Interviewer: What surface does this nanobody cover? Its target is an RNA polymerase sigma-70 region 4 domain-containing protein.

Target: MDGKRKINEIKWLLNKRLYTRSRAETGNPELIIDNIDIERAIKDADLTTEERETLRVHYDIVGGDSVKGGPLASQFETSRIVGLSQQTVSYRLKSAHRKIADVYFREEVGV

Starting binder: DVQLVESGGGLVQPGGSLRLSCAASESFIRYFAMAWYRQGPGEQRELVAVISKGGDTLYADSVKGRFTISRDNAKNMVYLLMSNLRPEDTAVYYCNRRRTDPWGQGTQVTVSS

A model of the two together, with the target as the first chain:
Amino acid sequence: MDGKRKINEIKWLLNKRLYTRSRAETGNPELIIDNIDIERAIKDADLTTEERETLRVHYDIVGGDSVKGGPLASQFETSRIVGLSQQTVSYRLKSAHRKIADVYFREEVGV
Amino acid sequence: DVQLVESGGGLVQPGGSLRLSCAASESFIRYFAMAWYRQGPGEQRELVAVISKGGDTLYADSVKGRFTISRDNAKNMVYLLMSNLRPEDTAVYYCNRRRTDPWGQGTQVTVSS
């Protein structure tokens, strides 16, 4: 799986995370399992405090890249909430996505 | 792009056992939580079991204690071991990572005397 596809999968998992979390809270246990791997990757990704907050605002508050108006509109709204330029938000999201993908798609080497 | 192939189904008597297998056209399965679903005649597709990338499992109540989901990440495979099969387990069984991804053809399990 190439790097661009890996990033797109991470974005998909992050965009679905709010929906998945909500349904798990209503007793859909398969959705809890869906989230285990992405939540572990977020925890282990060595994100800066700034990256973590920008990621949370973008996906958990604004609603991710799938909102009406598309990715540009959602990043603009994220920038308004965190009080930063759209360029800074874009760089932080790119960095966070890459770090999460590196952890999520890491193969364990058995000895 | 990625295709999932289910196998191992068949006709079996009540109380019997079967092992289903799930393979992918590329090294896809090892990276995701994977699940088995089933669809009986005239029924909606329902979750049977799910396994995380790291091996955590969860089962529908109707199969708990009788079915075991497992994975072999080195071989890029997921399995469903079905024991003490009942007529109500008759269904087409599917594997997938997500309900919204394309489904494979499935594998038919028929439990009948």

Designer: A mostly helical face, with exposed hydrophobic residues among acidic ones. The binder's CDR1 meets target Phe105 and Glu107, CDR2 covers target Pro29 and Ile33, and CDR3 arginines pair with target Glu9 and Glu30. Numbering is sequential, without an antibody scheme. All structures and outcomes here are computed, and none is measured.

Interviewer: Do Y31L and L58K together weaken or strengthen the grip?

Designer: They strengthen it in the prediction, so this variant becomes the parent. In CDR1, Tyr31 rests on target Phe105 and hydrogen-bonds to Glu107, whereas leucine only grazes that area. In CDR2, Lys58 covers target Pro29 and Ile33 as leucine does. Binder Tyr37 gains contact with target Glu30, and binder Val50 trades Glu30 for Pro29. The binder may settle differently, but neither change can be credited alone.

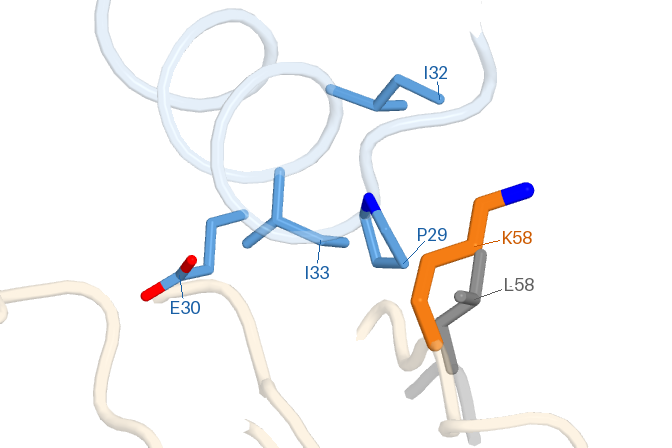
L58K near target Pro29, Glu30 and Ile33, with the old side chain gray, the new one orange and target residues blue. Throughout, dashed lines are the polar contacts of just the one model drawn; only those that persist from model to model count as bonds in the text.

Interviewer: Rate R30S with D56E: helpful, harmful or neutral?

Designer: Helpful, as modelled, and both carry forward. Serine gives up binder Arg30's salt bridge to target Glu107. Binder Glu56 keeps aspartate's contact with target Ile36 and, being a carbon longer, forms a salt bridge with Arg40, though it also nears the like-charged Asp37. Binder Lys53 and Asn73 gain contacts with target Glu108 and Val111. These gains may outweigh the lost bridge.

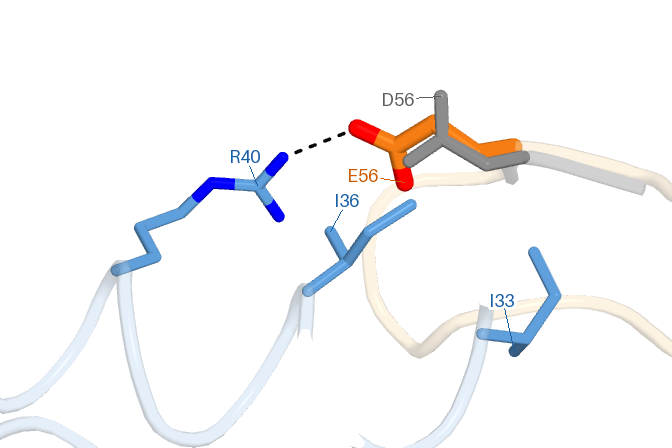
D56E beside target Ile33, Ile36 and Arg40.

Interviewer: How does G55M compare with the parent in affinity?

Designer: It is predicted to fall short. Gly55 in CDR2 brushes target Val111, while methionine finds no lasting partner. Binder Lys53 loses packing against target Tyr104 and Glu108, and binder Arg71 against Val111. A bulky side chain may distort this turn.

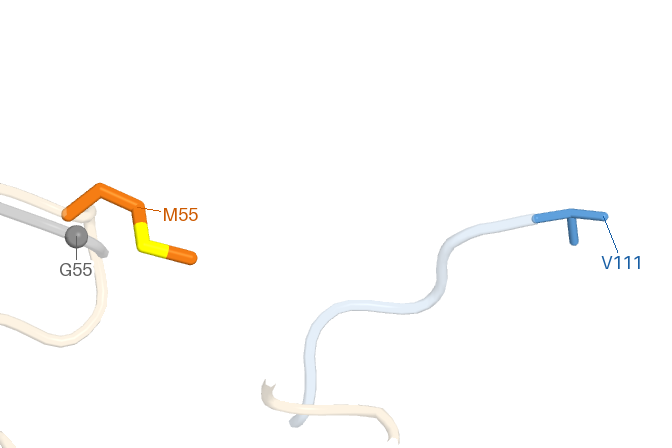
G55M with target Val111.

Interviewer: Would D101P outcompete the parent?

Designer: Plausibly yes, the prediction says, and it becomes the new parent. Neither residue at this CDR3 position holds a target contact, and binder Asn73 loses its backbone hydrogen bond to target Val111, so contacts don't explain the gain. Proline might stiffen the loop, or removing an acid might suit this acidic surface.

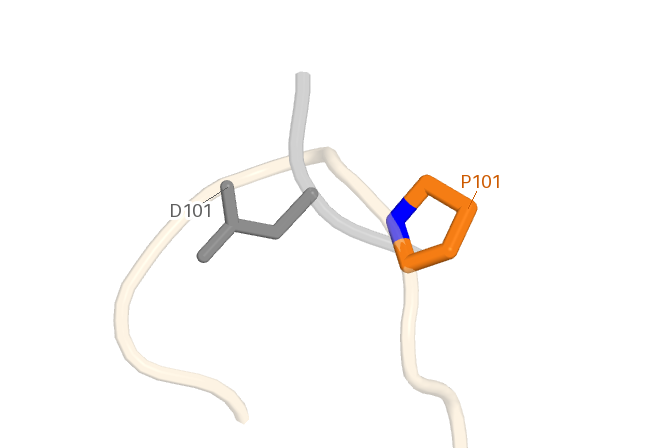
D101P, with no target residue close enough to draw.

Interviewer: Does L31D with G55A give better affinity?

Designer: No, far poorer predicted affinity. Binder Leu31 lies against target Phe105 in the current parent, and aspartate does too, while position 55 has no stable contact either way. A charge against an aromatic ring could be costly, as could losing glycine's flexibility.

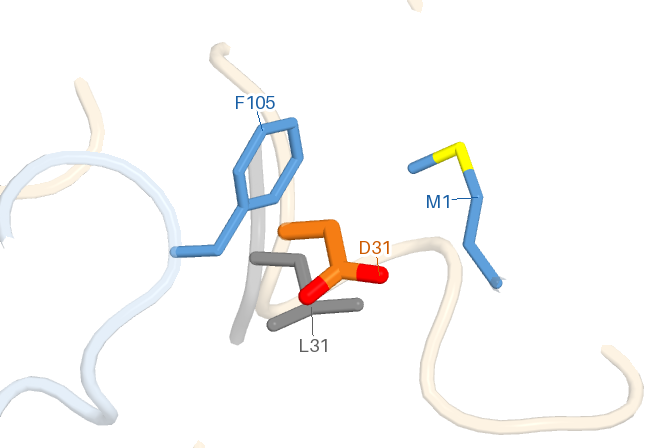
L31D near target Met1 and Phe105.

Interviewer: What do K53W and K58M do to the grip?

Designer: They weaken the predicted grip greatly, leaving no reliable binding arrangement. In the parent, binder Lys53 packs against target Asp37 and Tyr104, hydrogen-bonding to the first through its own backbone and to the backbone of the second. Binder Lys58 covers target Pro29 and Ile33. Tryptophan may not fit where slender lysine does, though this pair alone cannot assign blame.

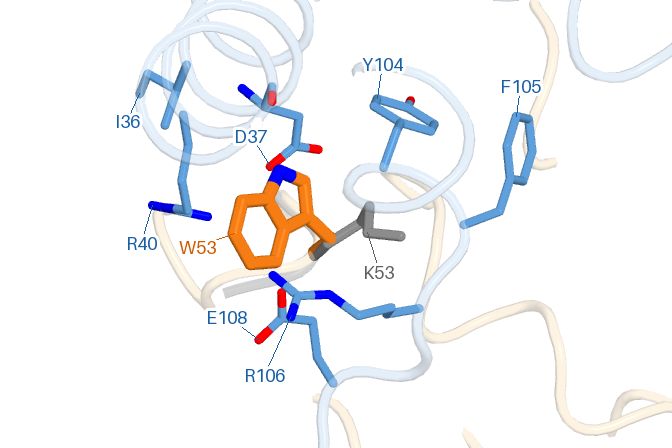
K53W, laid onto the parent's pose, among target Asp37, Arg40, Tyr104 and Phe105.

Interviewer: How do you rate S27E with F32Y?

Designer: Neutral in the prediction, so the parent stays. Binder Ser27's hydrogen bond to target Glu107 gives way to two neighbouring negative charges. Binder Tyr32 keeps phenylalanine's contacts with target Met1, Glu9 and Phe105. Either both changes are tolerated or their effects cancel.

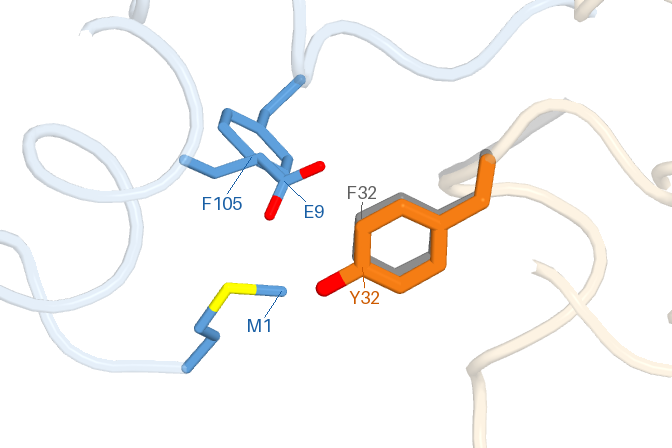
F32Y against target Met1, Glu9 and Phe105.

Interviewer: How does L31P with G54K measure up?

Designer: It falls far short in predicted affinity and has no convincing placement. The parent's Leu31 rests on target Phe105, and its Gly54 skims target Asp37 and Arg40. Proline could bend CDR1, or lysine could crowd the target helix.

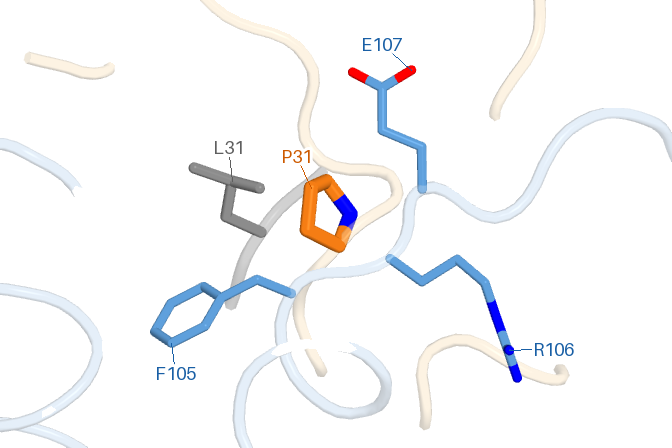
L31P near target Phe105, Arg106 and Glu107.

Interviewer: Would K58M alone outcompete the parent?

Designer: Plausibly not; they look evenly matched in the prediction, and lysine stays. Methionine keeps target Pro29 and Ile33 and adds Ile32, suggesting that a long carbon chain matters here more than charge. That also points to K53W as the likely cause of the earlier pair's loss.

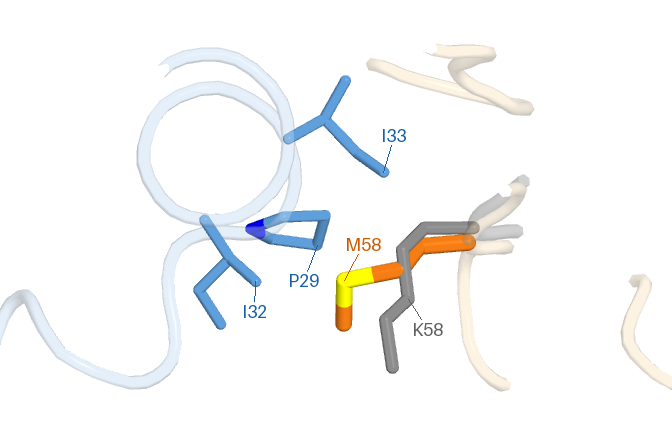
K58M over target Pro29, Ile32 and Ile33.

Interviewer: Does A33L improve affinity?

Designer: No, predicted affinity is much poorer, and the binder's position becomes uncertain. Its Ala33, in CDR1, lightly touches target Ile33, Asp34 and Asp37. There is probably room for a methyl group against that helix, but not for leucine.

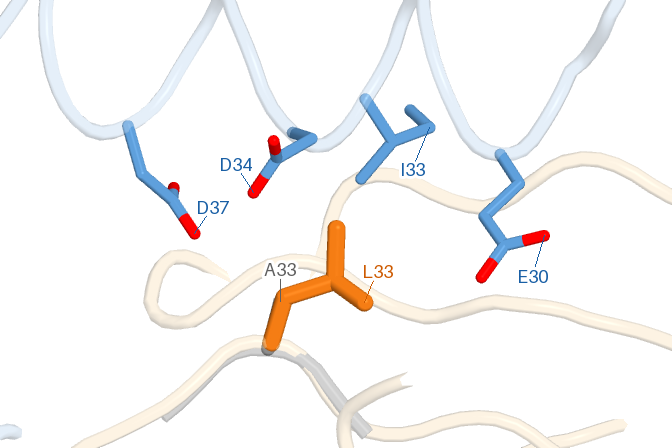
A33L facing target Glu30, Ile33, Asp34 and Asp37.

Interviewer: Does L31V loosen or tighten the grip?

Designer: Neither; the modelled grip is essentially unchanged, and leucine stays. Valine keeps target Phe105 and adds Glu107. Binder Ser30 and Asn73 gain backbone hydrogen bonds to target Glu108 and Val111, and binder Lys58 reaches target Ile32, while binder Phe32 loses target Met1. Either aliphatic side chain seems sufficient.

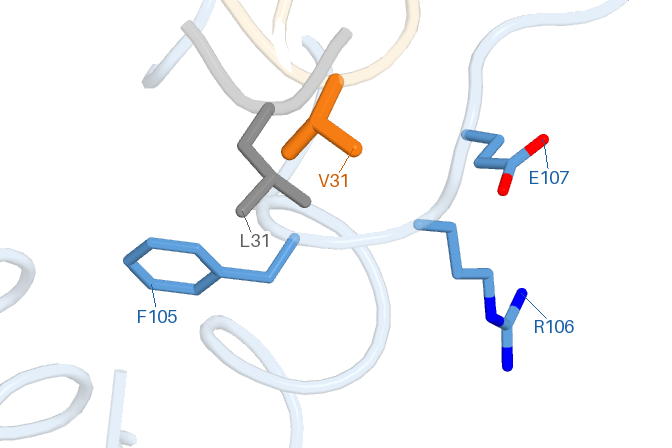
L31V beside target Phe105, Arg106 and Glu107.

Interviewer: Do S27T and S52V together help or hurt?

Designer: They hurt badly in the prediction, with no dependable pose. The parent's Ser27 hydrogen-bonds to target Glu107, and its Ser52, in CDR2, sits against target Ile33. Both replacements add a branch near the backbone. Since position 27 accepts glutamate in another pair, I suspect crowding at 52, but that isn't isolated.

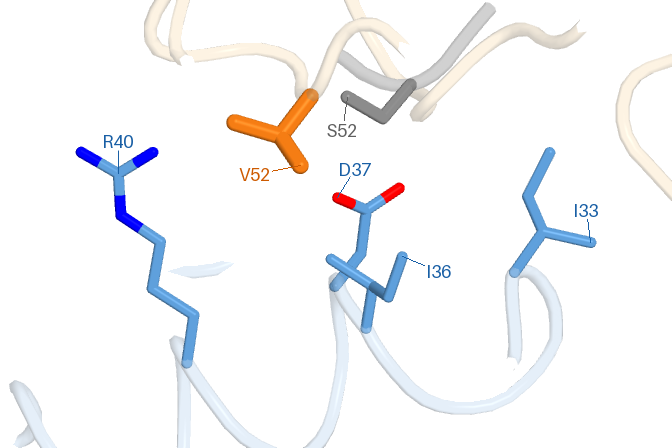
S52V near target Ile33, Ile36, Asp37 and Arg40.

Interviewer: Where does G54D stand against the parent?

Designer: Far below it in predicted affinity, without a trustworthy placement. Binder Gly54 lies just beside target Asp37 and Arg40, so aspartate might be either repelled or attracted. The variant carrying lysine here also fares badly, albeit with a second change, so space or backbone shape may matter more than charge.

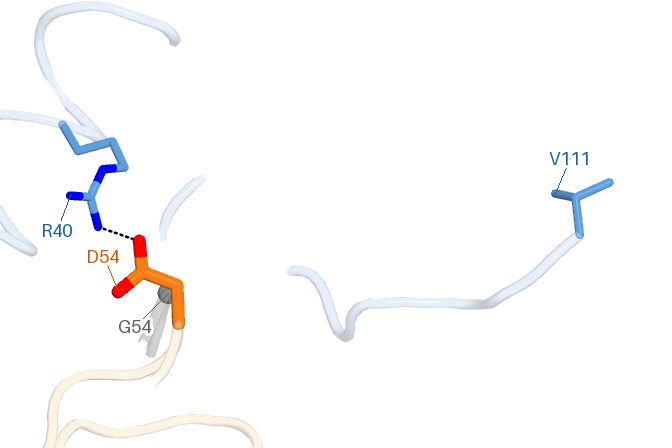
G54D with target Arg40 and Val111.

Interviewer: Would F32W with E56I beat the parent?

Designer: No, it is expected to lose. Binder Trp32 keeps phenylalanine's contacts and adds target Tyr104. Binder Ile56 touches target Ile33 as well as Ile36 and removes the like charge near Asp37, but gives up the Arg40 salt bridge. The extra packing may not repay that loss, or tryptophan may be too large.

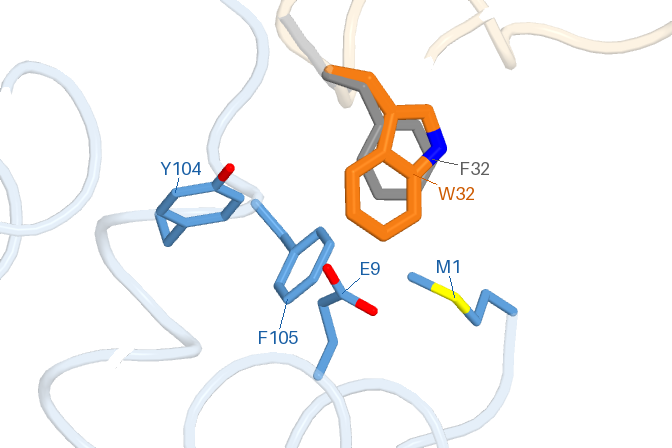
F32W against target Met1, Glu9, Tyr104 and Phe105.

Interviewer: Does S30H with T57L bind more tightly?

Designer: No, much less tightly by prediction, and no clear pose emerges. The parent's Ser30 only brushes target Glu107, and its Thr57, in CDR2, grazes target Ile33. Such light contacts explain little, and size alone is unconvincing at 30, where the starting design accommodates arginine.

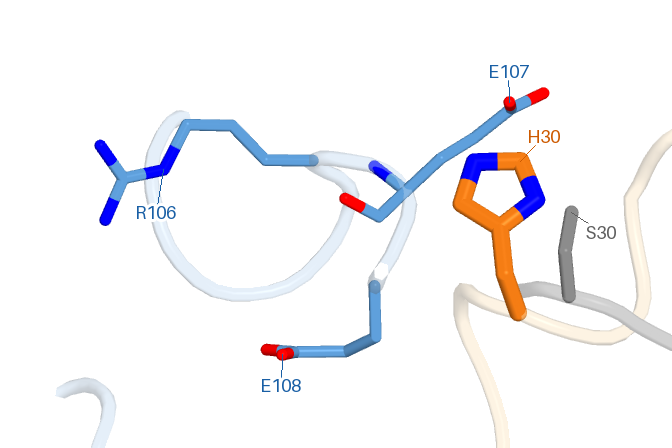
S30H, laid onto the parent's pose, near target Arg106, Glu107 and Glu108.

Interviewer: Do S52R and E56D strengthen or weaken the grip?

Designer: They weaken it sharply in the prediction, leaving the placement unresolved. Arginine may not fit where binder Ser52 meets target Ile33, and the shorter aspartate may miss the bridge from binder Glu56 to target Arg40. The starting design binds in the model with Asp56, which makes position 52 the stronger suspect.

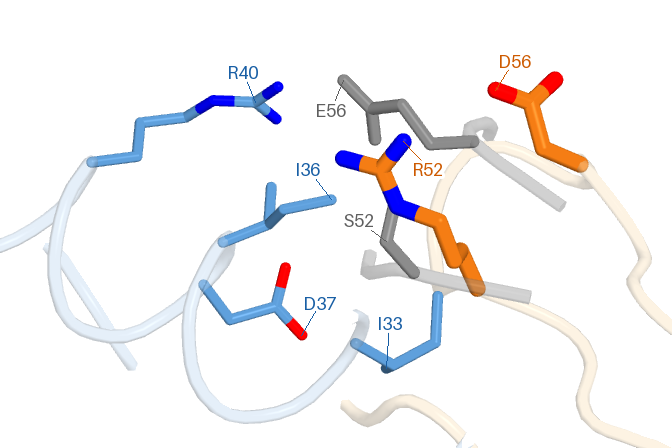
S52R and E56D near target Ile33, Ile36, Asp37 and Arg40.

Interviewer: Which design comes out best?

Designer: The one carrying R30S, Y31L, D56E, L58K and D101P. It is predicted to bind far better than the start, with moderate confidence in its interface.

Final binder: DVQLVESGGGLVQPGGSLRLSCAASESFISLFAMAWYRQGPGEQRELVAVISKGGETKYADSVKGRFTISRDNAKNMVYLLMSNLRPEDTAVYYCNRRRTPPWGQGTQVTVSS

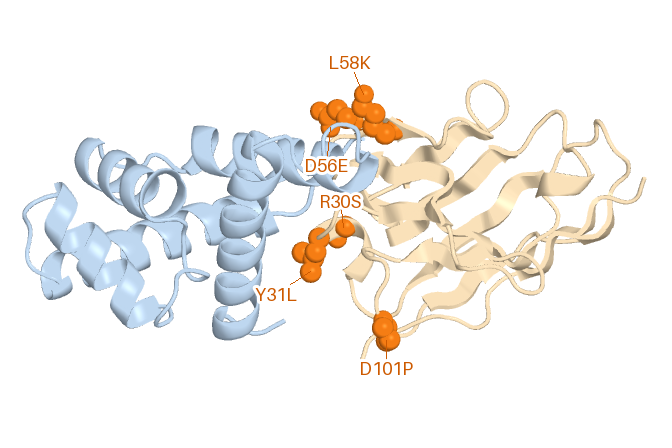
The final complex, with the target pale blue, the binder pale orange and side chains that differ from the start as orange spheres.

Interviewer: What does this target want from a binder?

Designer: The predictions favor hydrophobic cover with charged partners around it. Target Phe105 takes leucine or valine at binder position 31 and phenylalanine, or perhaps tyrosine, at 32. Target Pro29 and Ile33 take binder Val50 and lysine or methionine at 58.

Binder Lys53 fits against target Asp37 and Tyr104, and binder Glu56 reaches target Arg40. Binder Arg97 and Arg98 pair with target Glu9, Arg98 also resting on Trp12. Binder Arg99 and framework residues Tyr37 and Leu47 meet target Glu30. These CDR3 and framework contacts are never varied, so their importance is inferred. Proline is favored at binder position 101, away from the target.

Above all, the predictions favor keeping binder Ala33, Gly54, Gly55 and probably Ser52 small. They argue against tryptophan at 53 and, less certainly, aspartate or proline at 31. On this surface, a lightly touching residue does not necessarily mark room for a larger one.